# Mutating a minibinder against cytochrome c oxidase subunit 6B1

The target, vertebrate cytochrome c oxidase subunit 6B1: MSKKNIVIYENLFILCTDYYRCQKALDAKGVDTAPCDWYKRVYKSLCPLSWIEKWDSQREDGTFPGKL

The starting 83-residue minibinder: SMFAKTMEKILEILLNDVKIALNMVENGSSDKSKIKKLEKNVKIQEKKVNKQEKIAKTIDDKLYVLLGKRLIKLLKAALDVVN

The target site was mostly helical, with nonpolar and aromatic residues such as Ile8, Leu15, Trp38, Tyr39, Val42 and Leu46 alongside charged Asp18 and Arg41. The binder met it with helices 1 and 3.

All structures were computer models, and effects on binding were predicted from them, not measured. Each round mutated the best design so far and was judged against it; only improvements were carried forward.

## Round 1: L74E

Binder Leu74, on helix 3, lay against target Ile8, Asn11 and Leu15. Variant L74E was predicted to preserve affinity. Glutamate kept the same neighbours, perhaps because its methylene groups supplied enough nonpolar surface.

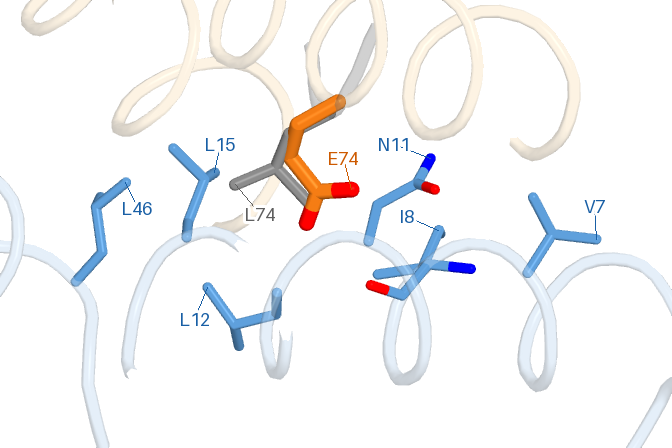
L74E, with the old side chain gray, the new one orange and target residues, including Ile8, Asn11 and Leu15, blue. In every panel, a dashed line is a polar contact in that particular model; the text counts only contacts that most of the models share.

## Round 2: E12T

Binder Glu12, on helix 1, rested on target Trp38 and formed a salt bridge with Arg41. The prediction for E12T was a probably neutral change. Threonine lost the bridge and only grazed Trp38, suggesting that neither interaction was essential.

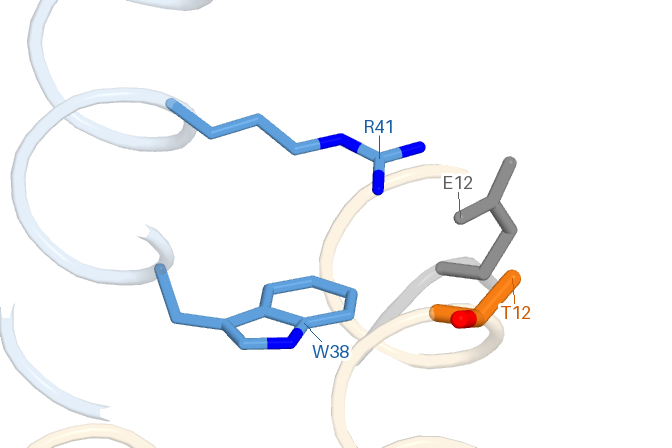
E12T beside target Trp38 and Arg41.

## Round 3: D61E

Binder Asp61, on helix 3, had no lasting contact with the target. When modelled, D61E appeared to enhance binding, and it was kept. Glutamate made no lasting contact either, and binder Leu15 lost touch with target Ser45. The contacts did not explain the gain.

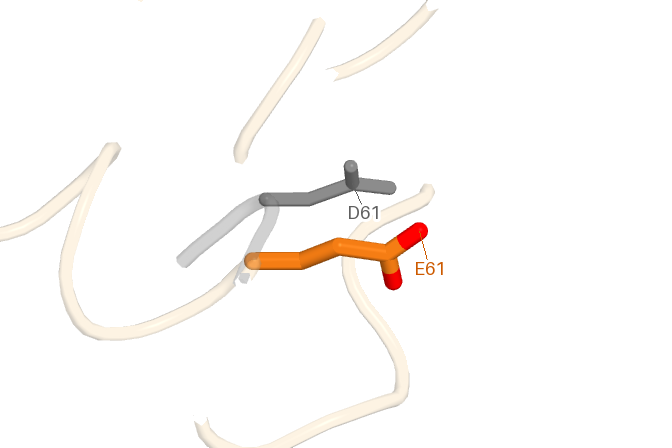
D61E, with no target residue near enough to draw.

## Round 4: L11F and E12M

On helix 1, binder Leu11 and Glu12 both touched target Trp38, with Glu12 also bridging to Arg41. The predicted call for L11F with E12M was no real change in binding. Both replacements stayed on Trp38, while the bridge and binder Tyr64's contact with that ring disappeared. Nonpolar packing may have compensated.

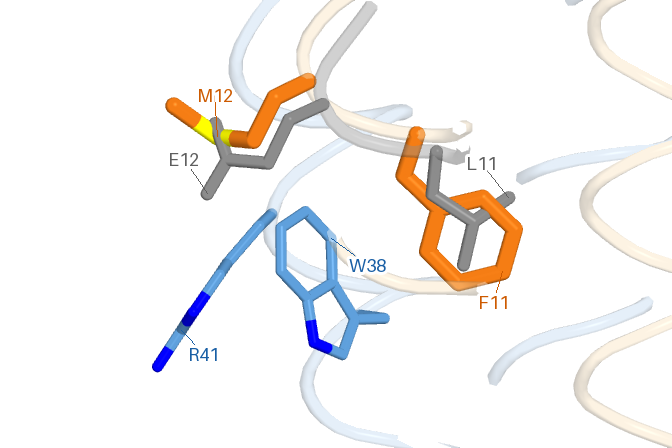
L11F and E12M beside target Trp38 and Arg41.

## Round 5: L15S and A78V

Binder Leu15, on helix 1, sat against target Arg41, Val42 and Leu46; Ala78, on helix 3, brushed target Ile8. Together, L15S and A78V worsened predicted binding. Serine only skimmed target Ser45 and Leu46, and binder Glu12 lost its contacts, although valine engaged Ile8 and binder Lys19 reached Ser45 and Leu46. Losing leucine's bulk was a plausible cause, but neither mutation was tested alone.

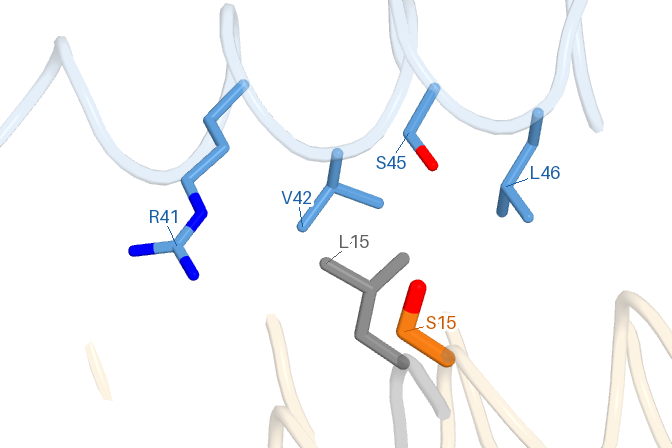
L15S among target Arg41, Val42, Ser45 and Leu46.

## Round 6: L15H

L15H replaced the same binder leucine, which contacted target Arg41, Val42 and Leu46. Its computed binding was on par with that of the best design so far. Histidine retained Val42 and Leu46 and hydrogen-bonded to target Ser45, so a polar residue with enough bulk apparently sufficed.

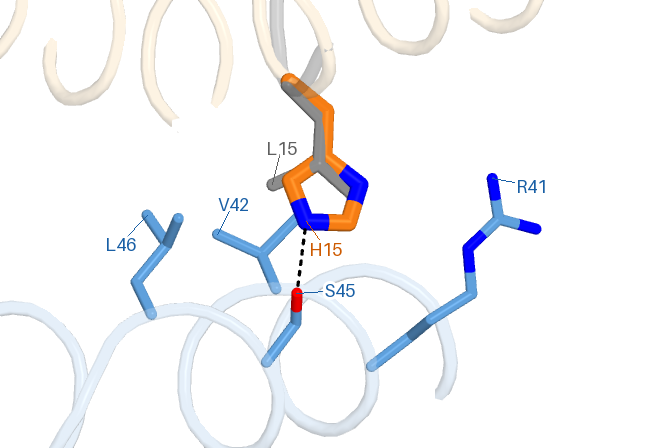
L15H among target Arg41, Val42, Ser45 and Leu46.

## Round 7: E12Q and K73T

Binder Glu12 engaged target Trp38 and Arg41, while Lys73, on helix 3, leaned on target Asn11. The E12Q and K73T variant was classed as affinity-preserving in the prediction. Glutamine kept Trp38 and hydrogen-bonded to Arg41, whereas threonine hardly reached Asn11. Neither binder charge seemed necessary.

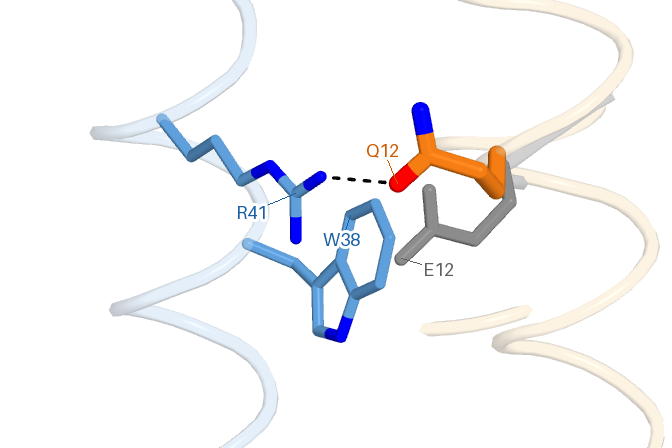
E12Q beside target Trp38 and Arg41.

## Round 8: L63W

Binder Leu63, on helix 3, touched target Cys22 and Leu26 and made a backbone hydrogen bond to Tyr39. The prediction marked L63W as probably a better binder, and it was carried forward. Tryptophan kept those interactions and added packing against target Arg21, Ala25 and Tyr39. Nearby, binder Asp60 paired with target Lys29, while Ile59 lost its contacts. The broad indole ring likely covered this patch more fully.

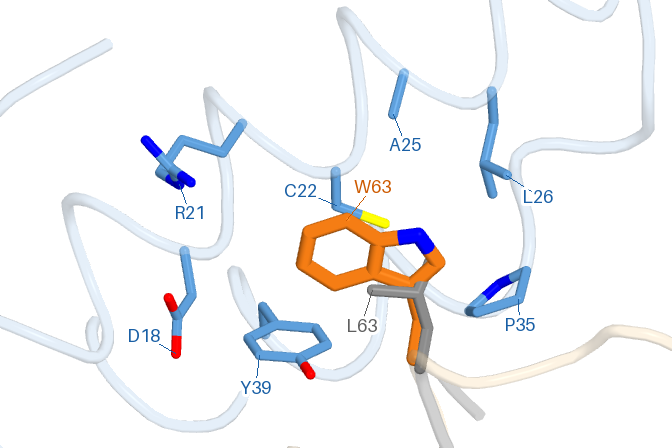
L63W with target Arg21, Cys22, Ala25, Leu26 and Tyr39.

## Round 9: L66K

Binder Leu66, on helix 3, only grazed target Asp18 and Tyr39. In the model, L66K appeared to leave binding unaffected. Lysine formed a salt bridge with Asp18 while binder Arg70 lost its own, so one ion pair may simply have replaced another.

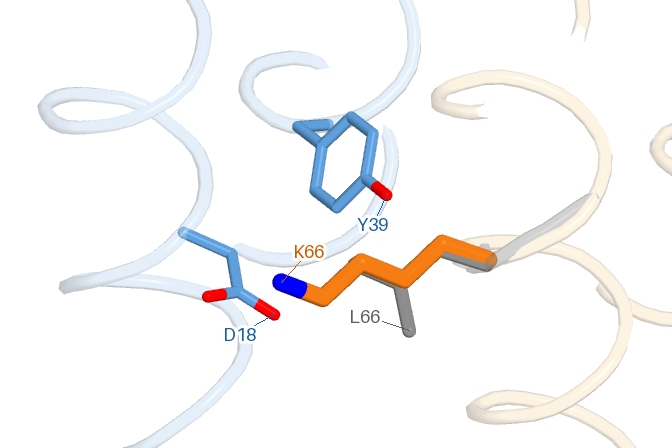
L66K beside target Asp18 and Tyr39.

## Round 10: E8L and R70Q

Binder Glu8, on helix 1, packed against and hydrogen-bonded to target Trp38. Arg70, on helix 3, lay along target Ile14 and Leu15 and paired with Asp18. For E8L with R70Q, the predicted call was little effect on binding. Leucine kept Trp38 and glutamine kept only Leu15. The lost polar interactions were perhaps dispensable, or offset by new packing from binder Ile59 and Trp63.

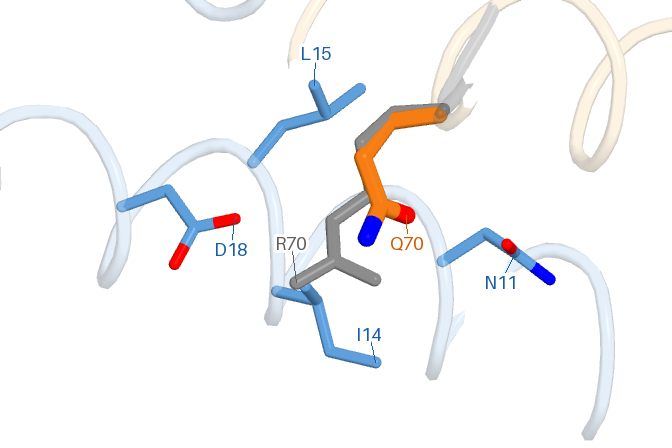
R70Q with target Asn11, Ile14, Leu15 and Asp18.

## Round 11: V18I

Binder Val18, on helix 1, contacted target Leu46. V18I tended to leave predicted binding alone. Isoleucine met the same residue, as did binder Lys19, and the extra carbon apparently added little.

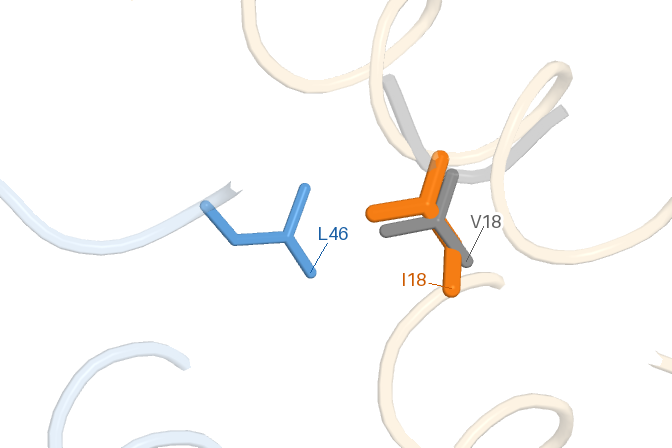
V18I beside target Leu46.

## Round 12: L67Y and R70H

Binder Leu67, on helix 3, nestled among target Trp38, Tyr39 and Val42, with a backbone hydrogen bond to Tyr39. Arg70 contacted target Ile14, Leu15 and Asp18. With L67Y and R70H, computed binding was far weaker than that of the best design so far.

Tyrosine reached target Cys22, Pro35 and Cys36 but lost the hydrogen bond, and both it and binder Leu71 left Val42. Histidine lost target Leu15 and reduced the Asp18 salt bridge to a hydrogen bond. Tyrosine may have fitted poorly, though the two mutations' effects could not be separated.

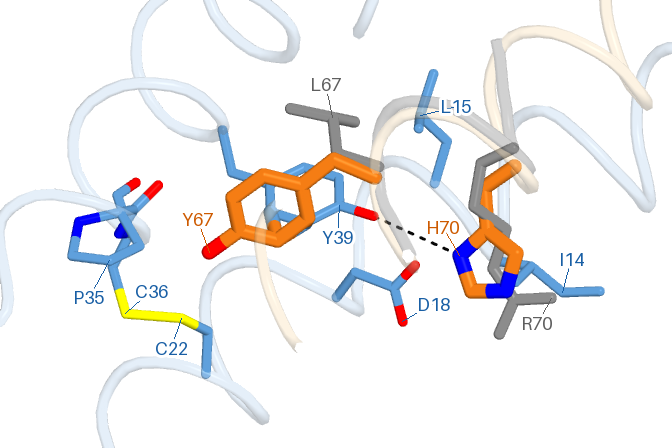
L67Y and R70H with target Ile14, Asp18, Cys22, Pro35 and Tyr39.

## Round 13: L71M and A78M

On helix 3, binder Leu71 touched target Val42, and Ala78 scarcely reached target Ile8. The L71M and A78M variant was predicted to enhance affinity, and both mutations were kept. Met71 retained Val42, while Met78 settled against Ile8; binder Ile59 also regained target Leu26 and Lys29. Longer nonpolar reach at position 78 could have helped, but the credit belonged to the pair.

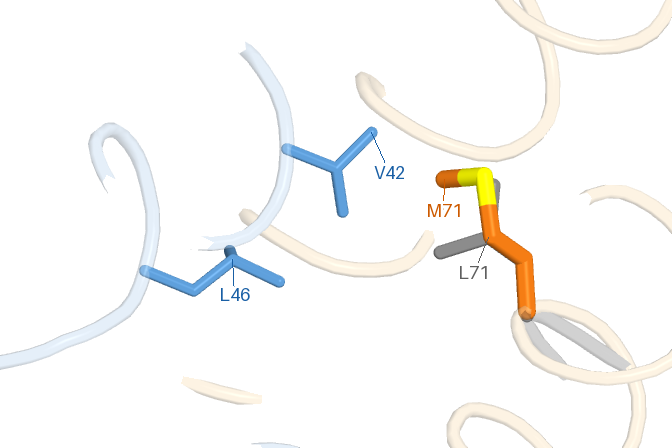
L71M beside target Val42 and Leu46.

## Round 14: L67F

Binder Leu67 still sat among target Trp38, Tyr39 and Val42. The prediction marked L67F as probably a much worse binder. Phenylalanine kept those contacts and added target Leu15. However, binder Leu15 lost target Val42 and Leu46, and binder Glu8 lost its hydrogen bond to Trp38. As with tyrosine, the ring may have been too bulky, disturbing its neighbours' packing.

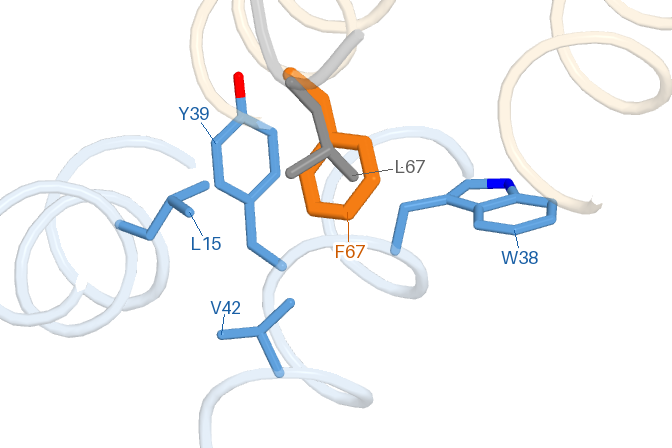
L67F among target Leu15, Trp38, Tyr39 and Val42.

## Round 15: D60S

Binder Asp60, on helix 3, touched Val31 in a target loop. Modelled binding appeared unaffected by D60S. Serine merely brushed target Leu26 and Pro35, suggesting that the loop contact contributed little.

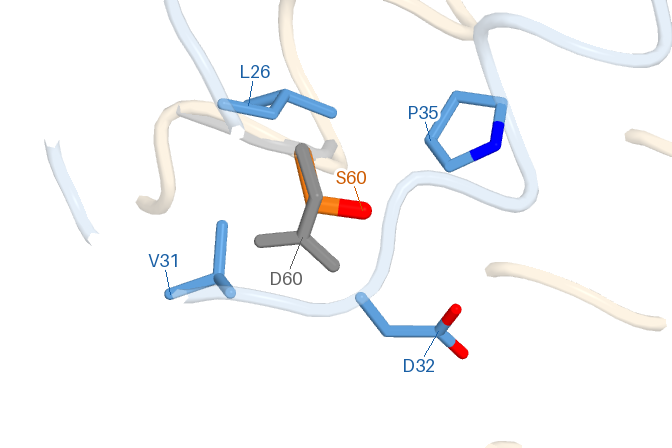
D60S with target Leu26, Val31, Asp32 and Pro35.

## Round 16: L22M

Binder Leu22, on helix 1, rested against target Leu46. The predicted call for L22M was essentially unchanged binding. Methionine, also nonpolar, kept that contact. Binder Leu15 and Ile59 lost some packing while Asp60 paired with target Lys29, possibly an even trade.

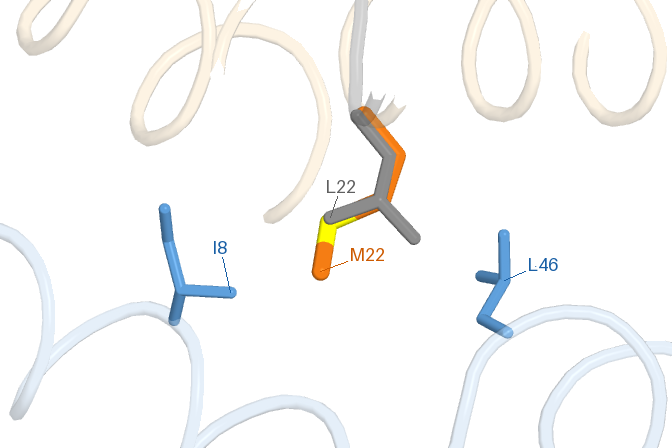
L22M beside target Ile8 and Leu46.

## Round 17: L22M and N41S

Binder Leu22 touched target Leu46, whereas Asn41, on helix 2, had no persistent target contact. L22M with N41S tended to leave computed binding where it was. Contacts shifted as with L22M alone, and serine found no steady partner, so it probably added nothing.

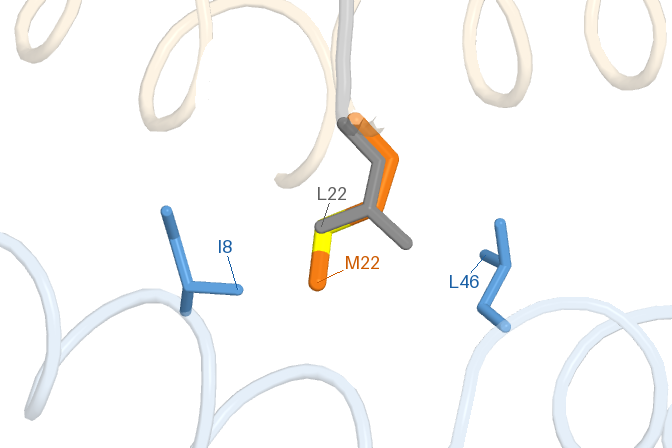
L22M with target Ile8 and Leu46.

## Round 18: E26K and I59E

Binder Glu26, on helix 1, lacked a stable target contact; Ile59, on helix 3, met target Leu26 and Lys29. With E26K and I59E, predicted binding was level with that of the best design so far. Lys26 remained unengaged, and Glu59 kept both neighbours, suggesting that this edge of the site tolerated charge.

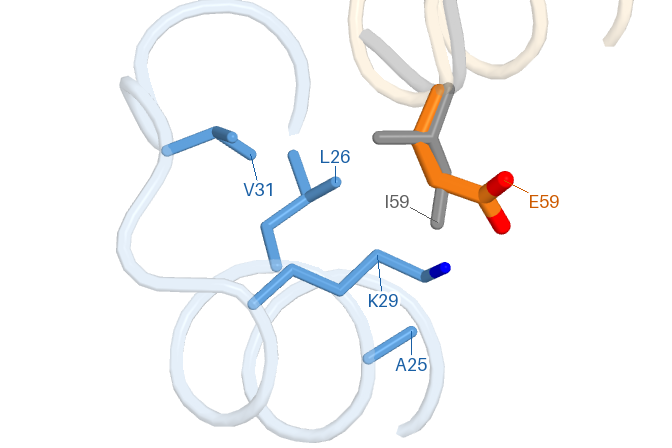
I59E with target Ala25, Leu26, Lys29 and Val31.

## Round 19: K73N

Binder Lys73 lay against target Asn11. Variant K73N was predicted to maintain affinity. Asparagine made only glancing contact, and binder Leu74 lost target Ile8. As with threonine earlier, lysine's reach seemed unnecessary.

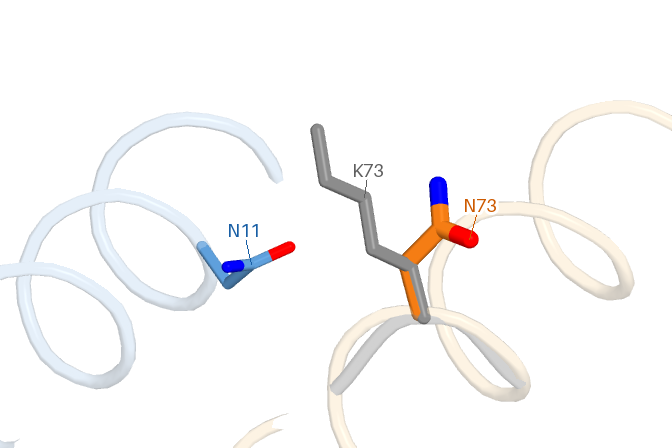
K73N beside target Asn11.

## The final design

The best design overall: SMFAKTMEKILEILLNDVKIALNMVENGSSDKSKIKKLEKNVKIQEKKVNKQEKIAKTIDEKWYVLLGKRMIKLLKAMLDVVN

It carried D61E, L63W, L71M and A78M. Its interface was modelled with confidence, and its predicted binding was far better than the starting design's.

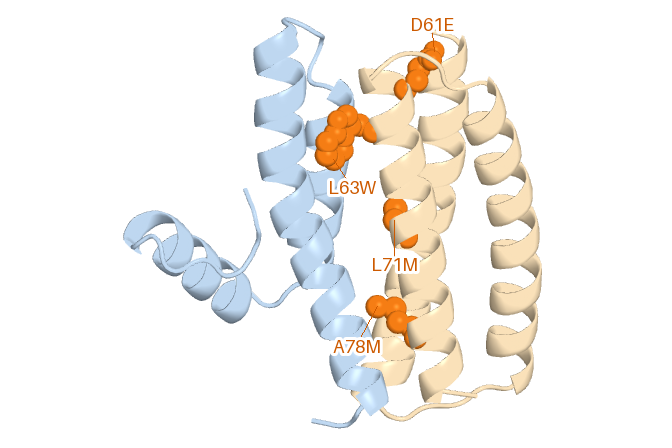
The final complex, with the target pale blue, the binder pale orange and the mutated side chains as orange spheres.

## What this target wanted from a binder

The predictions favored a largely nonpolar face on binder helix 3. Tryptophan at 63 covered the patch around target Cys22, and leucine at 67 fitted among target Trp38, Tyr39 and Val42. Methionines at 71 and 78, favored as a pair, met target Val42 and Ile8. On helix 1, position 15 suited leucine or histidine, both large enough to reach target Val42 and Leu46. Glutamate was preferred to aspartate at 61, for no evident reason.

Charge changes at binder positions 8, 12, 59, 60, 66, 73 and 74 made little predicted difference, and glutamine was tolerated at 70. The predictions argued against serine at 15, at least alongside A78V, and most strongly against an aromatic ring at 67.